# Tuning a nanobody against a bacterial nucleotidyltransferase domain

The target is a bacterial protein containing a polymerase beta nucleotidyltransferase domain, and the sequence used here may be just one domain of it.

Target sequence: MQIRERDLKILQAIFSRFASVRRVLLFGSRATGTARRASDIDLAVVAPEMSPSEWTELAEQVEESSIIYRIDLVRLDTLPEGTLKEYILREGIPIYQAGES

Starting nanobody: QVKLQESGGGLVQPGESLTLSCAVSVRISSLFNIGWYRQAPGKQREMVASIYNNGIIFYLDSVKGRFTVSRDNTKNTVKLQMNSLKPEDTAIYYCNAYGFDDGFLEAYWGQGTQVTVSS

Predicted complex (target, then binder):
Amino acid sequence: MQIRERDLKILQAIFSRFASVRRVLLFGSRATGTARRASDIDLAVVAPEMSPSEWTELAEQVEESSIIYRIDLVRLDTLPEGTLKEYILREGIPIYQAGES
Amino acid sequence: QVKLQESGGGLVQPGESLTLSCAVSVRISSLFNIGWYRQAPGKQREMVASIYNNGIIFYLDSVKGRFTVSRDNTKNTVKLQMNSLKPEDTAIYYCNAYGFDDGFLEAYWGQGTQVTVSS
Repeated sequence: MQIRERDLKILQAIFSRFASVRRVLLFGSRATGTARRASDIDLAVVAPEMSPSEWTELAEQVEESSIIYRIDLVRLDTLPEGTLKEYILREGIPIYQAGES
Repeated sequence: QVKLQESGGGLVQPGESLTLSCAVSVRISSLFNIGWYRQAPGKQREMVASIYNNGIIFYLDSVKGRFTVSRDNTKNTVKLQMNSLKPEDTAIYYCNAYGFDDGFLEAYWGQGTQVTVSS
């Protein structure tokens, strides 16, 4: 089990409203294809210049979306070095990328 | 079912160039993204370059400026131009794509092509 195309498009639209979002990675059971009933969507957000108030607004827009699955957001650029950050960087599927020149 | 077939790998000297090609059995525009991963012996597989359906291109930092990914929608092929090759680029290179099957995101992989840069 993986992420639905319709849900992915909803998320991309939300992320595109925030210029500070550079990249978003899907990880965990959805990224590995290990499906469970009512599986969570785990997303790591790369946004080194995002303010705390922008982060709160992003989280609220994701929570208030029409996506029926639980979505956990992790801010990758502030995550401490360690096993989780290394896992996300290694195994995460990039599902959103802001334009880079 | 999406089928991916790589070609163009080989043995080269440091500083030389190679072009990898990936033949795709469906229209590339129908995929979420398509690109290249590589795996060196004893290391984890890593994304090298990818083209997204919105036209955005991602590159691994260590290959930026040396590698260029491109697509030809008419021929349904994706290419990886690899310039200024280094021994550290030695790996099996895989064509990879994500697409939707029954409305869910699915991964597709080629069989891989070996690139060896002599030390």

The site joins the target's N-terminal residues and the helix carrying E5 and L8 to a strand near the C-terminus, I93 to Q97, and the tail beyond. The nanobody's CDR3 lay along the N-terminal part, while CDR2 covered the strand and tail. Numbering is sequential along each chain, with no antibody scheme applied.

All structures and binding effects were computed with a model, and none was measured.

## 1. I56->P

In the nanobody's CDR2, I56 lay against the target's Q97, A98 and G99. With proline there, predicted affinity rose. P56 kept those partners, and the nanobody's Y52 gained contact with target Y96. Proline's ring may steady the loop in a shape that suits the tail. The mutation was carried forward.

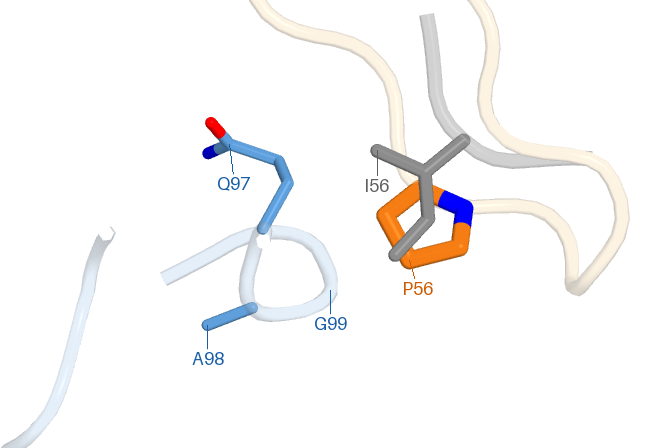
I56->P beside target Q97, A98 and G99, with the old side chain gray, the new one orange and target residues blue. The close-ups each come from a single predicted structure, whose polar contacts are dashed; only those that persist from model to model count as bonds in the text.

## 2. P56->K

Next, lysine replaced that proline against target Q97, A98 and G99. Computed binding went down sharply, and the model could not place the nanobody reliably. A long, charged, flexible side chain is probably a poor substitute for a compact ring here. P56 stayed.

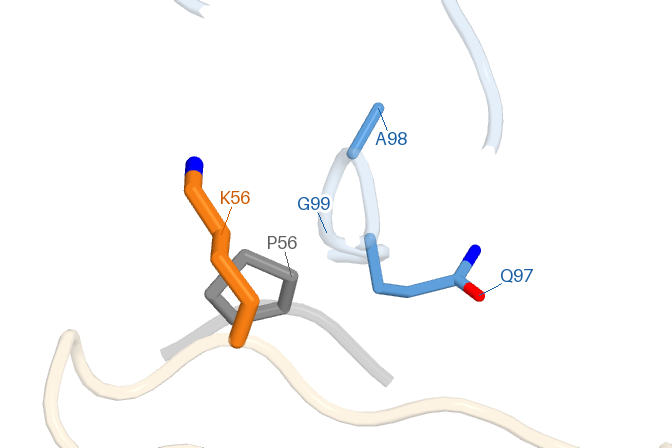
P56->K with target Q97, A98 and G99.

## 3. Y52->H

Y52, also in CDR2, rested on the target strand at P94, Y96 and Q97. The histidine candidate was inferior by the score. H52 packed only on I95, and the nanobody's F58 lost Q97. Framework residues Q44 and R45 gained a hydrogen bond to target R90 and a salt bridge to E91, respectively, but these apparently could not offset a polar ring's poorer cover of the strand.

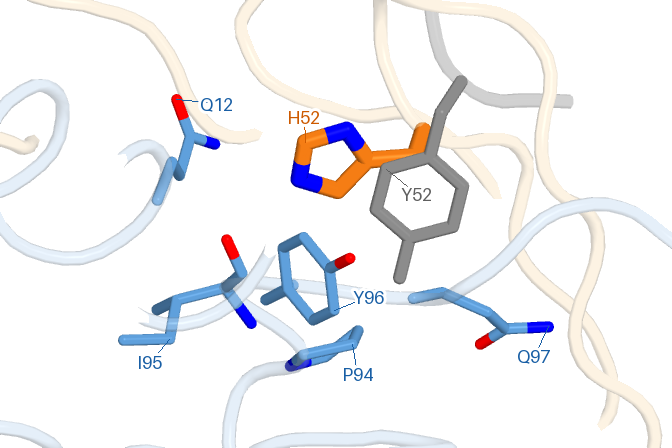
Y52->H near target Q12 and P94 to Q97.

## 4. Y52->F

This candidate removed just the hydroxyl from the tyrosine lying on target P94, Y96 and Q97. Computed binding went up. F52 held all those contacts and added I95, suggesting that a wholly nonpolar ring settles better on this strand. It joined P56 in the best design so far.

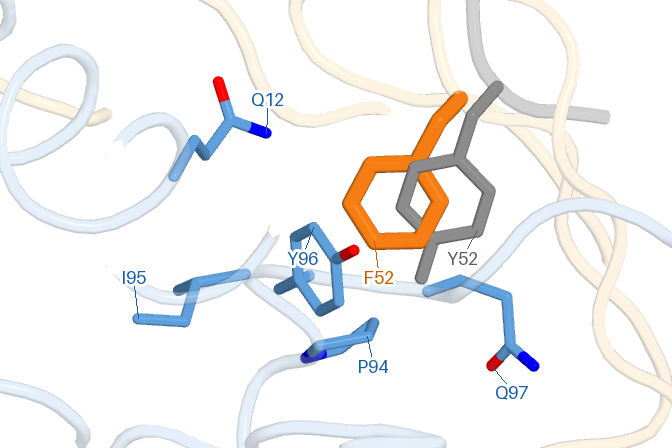
Y52->F alongside target Q12 and P94 to Q97.

## 5. L105->R

L105 in CDR3 packed against target I3 and L8 and shared a backbone hydrogen bond with I3. Arginine made predicted affinity fall steeply, leaving no trustworthy pose. Pushing a charge among those hydrophobic side chains is the likely cost, and leucine remained.

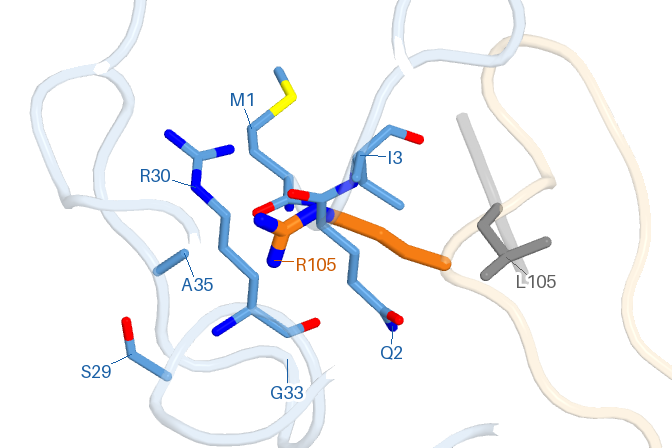
L105->R laid onto the earlier design's pose, near target M1, Q2, I3 and R30.

## 6. F32->L

In CDR1, F32 leaned on target L8, Q12 and I95. The leucine version proved superior by the score and was kept. L32 only grazed Q12, P94 and I95, while the nanobody's Y98 picked up target M1. Less bulk may have let neighbouring residues settle, though the contacts alone do not explain the gain.

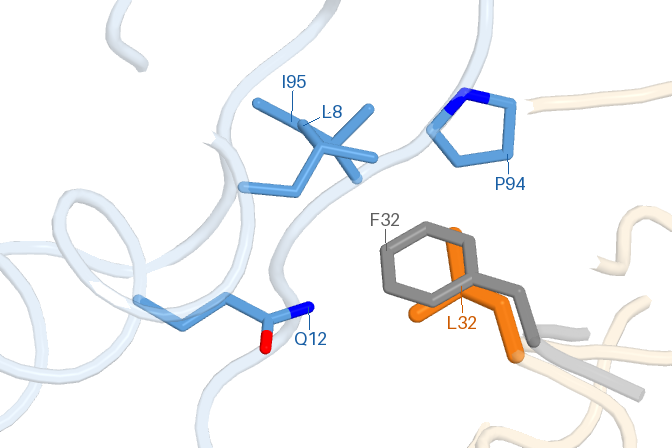
F32->L with target L8, Q12, P94 and I95.

## 7. N54->Y

N54 in CDR2 had no lasting contact with the target. Swapping in tyrosine left computed binding about the same. Y54 made a hydrogen bond to the backbone of Q97, but an exposed bond may gain little over one with water. The mutation was not adopted.

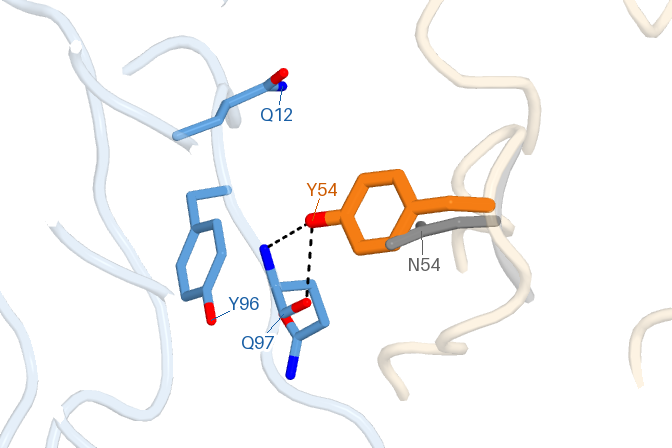
N54->Y near target Q12, Y96 and Q97.

## 8. F100->L

The CDR3 residue F100 covered E5 and L8 on the target helix. Predicted affinity fell with leucine. L100 reached only E5, and elsewhere the nanobody's L105 lost L8 and its Y98 lost M1. The broader aromatic ring seems to help hold this cluster together.

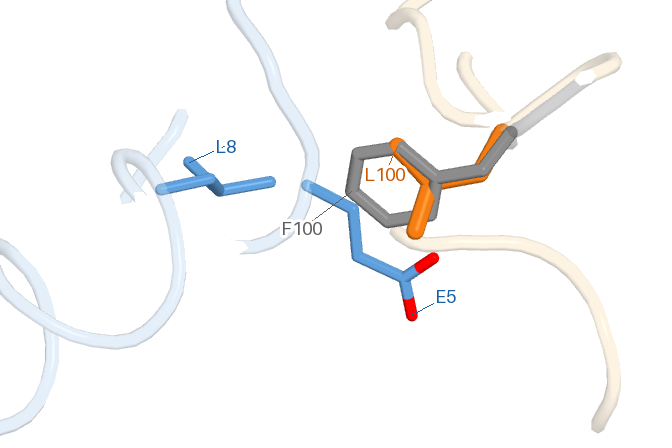
F100->L against target E5 and L8.

## 9. F52->V

Valine took the place of the CDR2 phenylalanine spanning target P94 to Q97. By the score, the two designs were roughly level. V52 touched the same stretch, the nanobody's L32 packed on I95 and its N53 hydrogen-bonded to Q12, while Y98 lost M1. Nonpolar character apparently matters more here than a ring. F52 was retained.

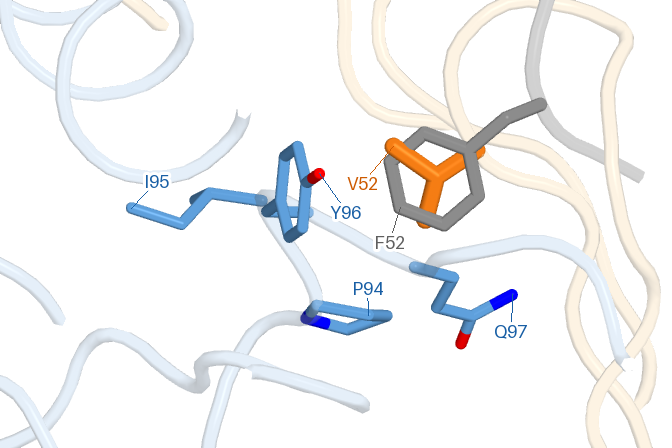
V replacing F at position 52, beside target P94 to Q97.

## 10. L105->F

In the best design so far, L105 contacted target M1, I3 and L8, with its backbone bonded to I3. Computed binding went down with phenylalanine. F105 kept the bond, I3 and L8 and reached L26, I93 and I95, but it gave up M1, and neighbouring F104 lost I3. The larger ring may have shifted the loop, at a cost its extra contacts did not repay.

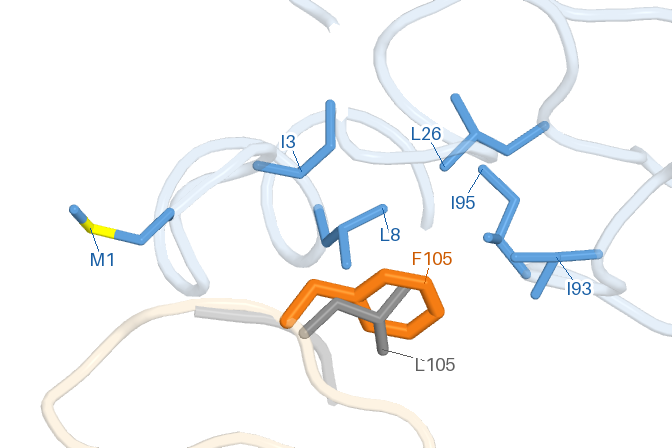
L105->F among target M1, I3, L8, L26, I93 and I95.

## 11. E106->Q

E106 in CDR3 just brushed target M1. Neutralizing it to glutamine made no real difference to predicted affinity. Q106 touched M1 just as lightly, so this charge probably contributes little. Glutamate stayed.

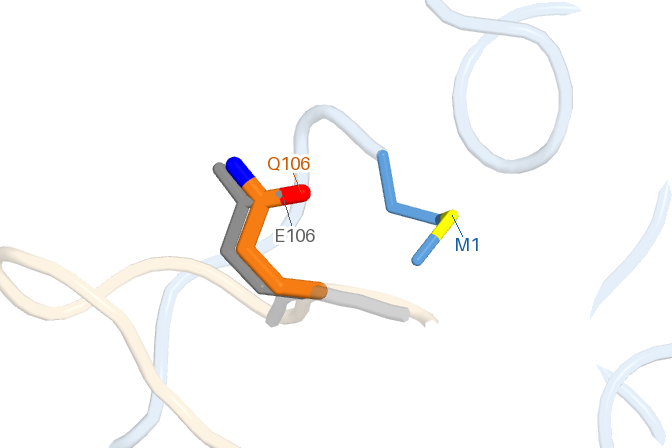
E106->Q near target M1.

## 12. G103->Y

G103 in CDR3 formed a backbone-to-backbone hydrogen bond with target E5. The tyrosine candidate came out inferior by the score. The bond survived and the nanobody's L32 gained L8, but F104 lost I3 and L105 lost L8. Glycine may allow a loop shape that a bulky residue strains.

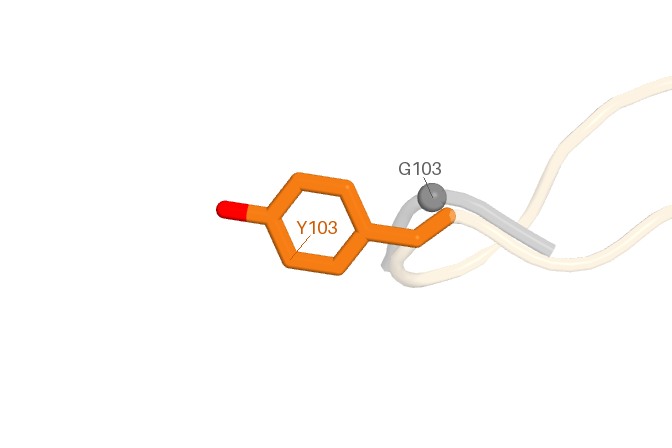
G103->Y, with no target residue close enough to draw.

## 13. A107->L

Further along CDR3, A107 made only faint contact with target M1. Leucine sent computed binding down a long way. L107 reached I93, but the nanobody's Y98 lost M1 and its N33 lost a hydrogen bond to the P94 backbone. The added bulk probably nudged these partners apart.

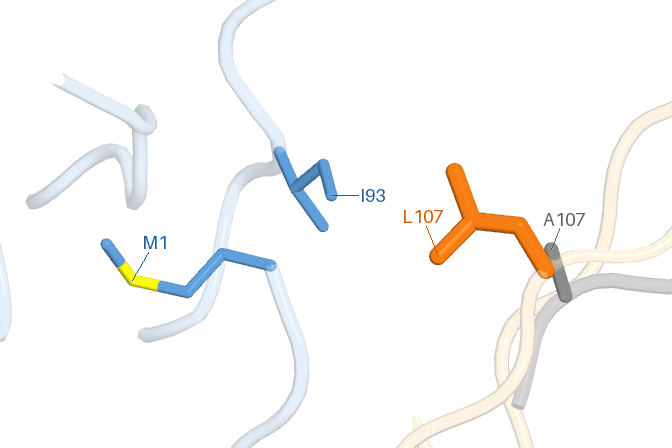
A107->L with target M1 and I93.

## 14. F52->Q

This candidate put glutamine where F52 lay across target P94 to Q97. Predicted affinity fell heavily. Q52 hydrogen-bonded to the P94 backbone but lost the packing along the strand. Taken with histidine, tyrosine and valine, this points to a preference for nonpolar side chains.

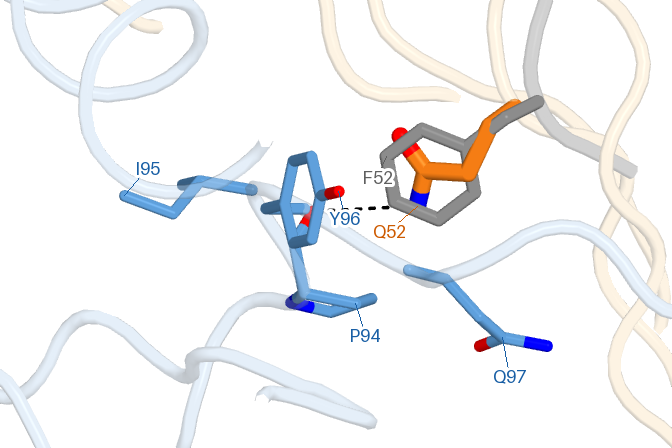
F52->Q beside target P94 to Q97.

## 15. F100->K

Lysine replaced the CDR3 ring that sat on target E5 and L8. The result was far inferior by the score. K100 touched E5 with no salt bridge seen, L8 contact vanished, and the nanobody's Y98 lost M1. Leucine had also missed L8, and burying a charge likely added to the penalty.

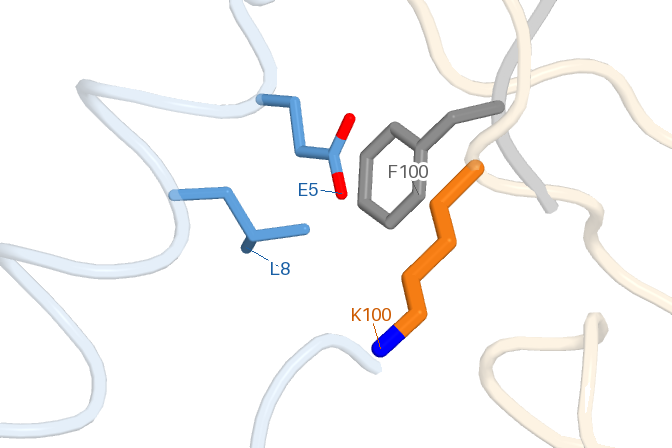
F100->K against target E5 and L8.

## 16. G103->W

Tryptophan was tried at the glycine whose backbone bonded to target E5. Computed binding went down. W103 lost that bond and only skimmed I3 and R4. The nanobody's L32 and F100 gained contacts, but F104 lost R4, and both Y98 and L105 lost M1. As with tyrosine, bulk seems to disturb the loop.

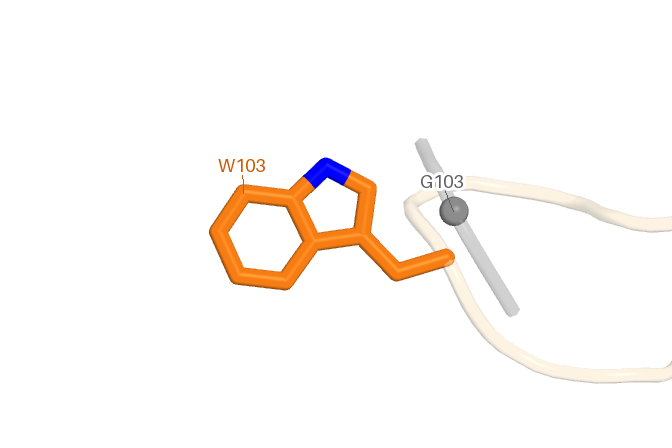
G103->W, with no target residue near enough to be shown.

## 17. F58->Y

F58 in CDR2 rested against target R23. Adding a hydroxyl left predicted affinity essentially unchanged. Y58 made the same contact, so the ring likely does the work in both. F58 remained.

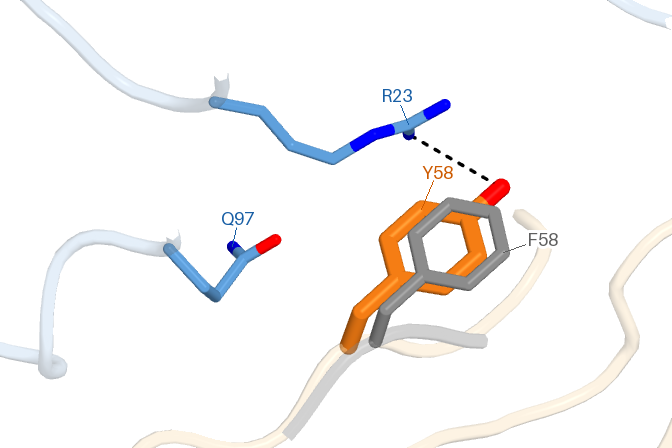
F58->Y near target R23 and Q97.

## 18. I57->V

Its neighbour I57 lightly touched target Q97 and E100. Computed binding held about steady with valine, which grazed only Q97. The removed methyl group appears too peripheral to matter, and the mutation was not kept.

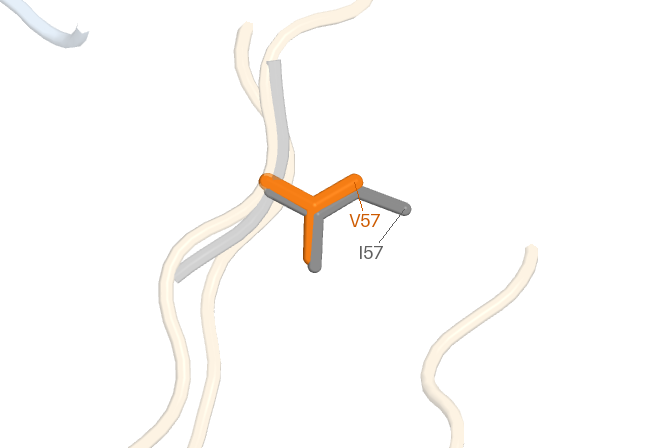
I57->V, with no target residue within drawing range.

## 19. P56->I

This mutation restored the original isoleucine where P56 met target Q97, A98 and G99. Predicted affinity fell dramatically. I56 kept those partners, the nanobody's F58 and L105 gained contacts, and its K64 formed a salt bridge with target E100. However, F52 lost I95 and Y96, and Y98 lost M1. Proline seems to help by positioning residue 52, perhaps more so after the later mutations.

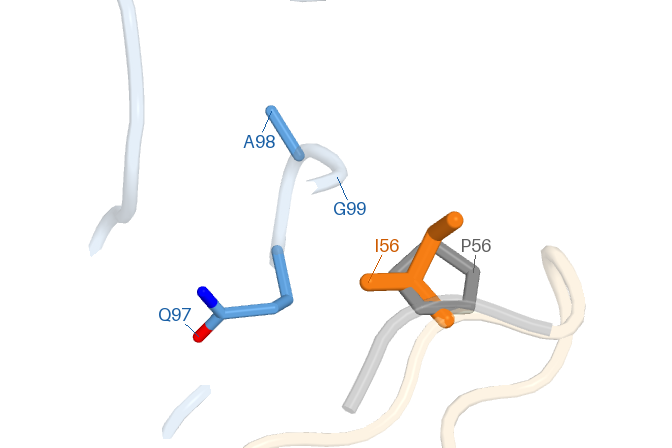
P56->I beside target Q97, A98 and G99.

## What this target wants

The best design overall came from candidate 6 and carried F32->L/Y52->F/I56->P. It was far superior to the start by the score, with a confidently modelled interface.

Final nanobody: QVKLQESGGGLVQPGESLTLSCAVSVRISSLLNIGWYRQAPGKQREMVASIFNNGPIFYLDSVKGRFTVSRDNTKNTVKLQMNSLKPEDTAIYYCNAYGFDDGFLEAYWGQGTQVTVSS

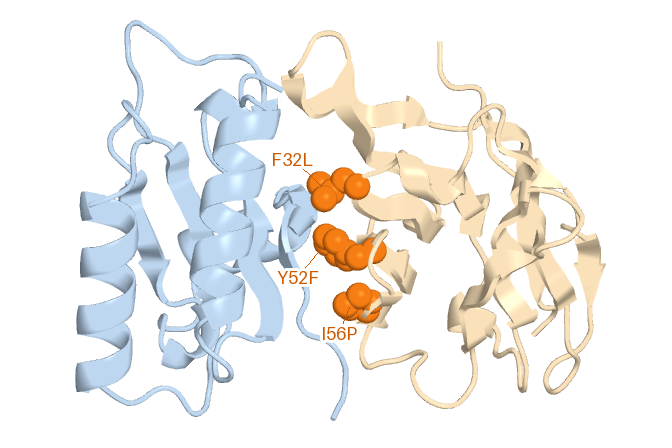
The final complex, with the target pale blue, the nanobody pale orange and side chains that differ from the start as orange spheres.

Along the target's P94 to G99 stretch, the predictions favor a nonpolar side chain at nanobody position 52, either phenylalanine or valine, supported by proline at 56. An aromatic ring at 58 lies on target R23, and N33 bonds to the P94 backbone. Nearby, leucine is preferred to phenylalanine at 32.

At the target's N-terminal end, they favor the nanobody's F100 over E5 and L8, and L105 against M1, I3 and L8, with Y98 and F104 packing alongside. Backbone hydrogen bonds from G103 and L105 secure CDR3, and positions 103 and 107 are best left small.

The predictions argue against polar side chains at 52, positive charge at 56, 100 or 105, and extra bulk at 103, 105 or 107. The mutations tried at 54, 57, 58 and 106 changed little. New contacts alone were a poor guide, since several candidates gained them while disturbing the existing packing, and their computed binding went down.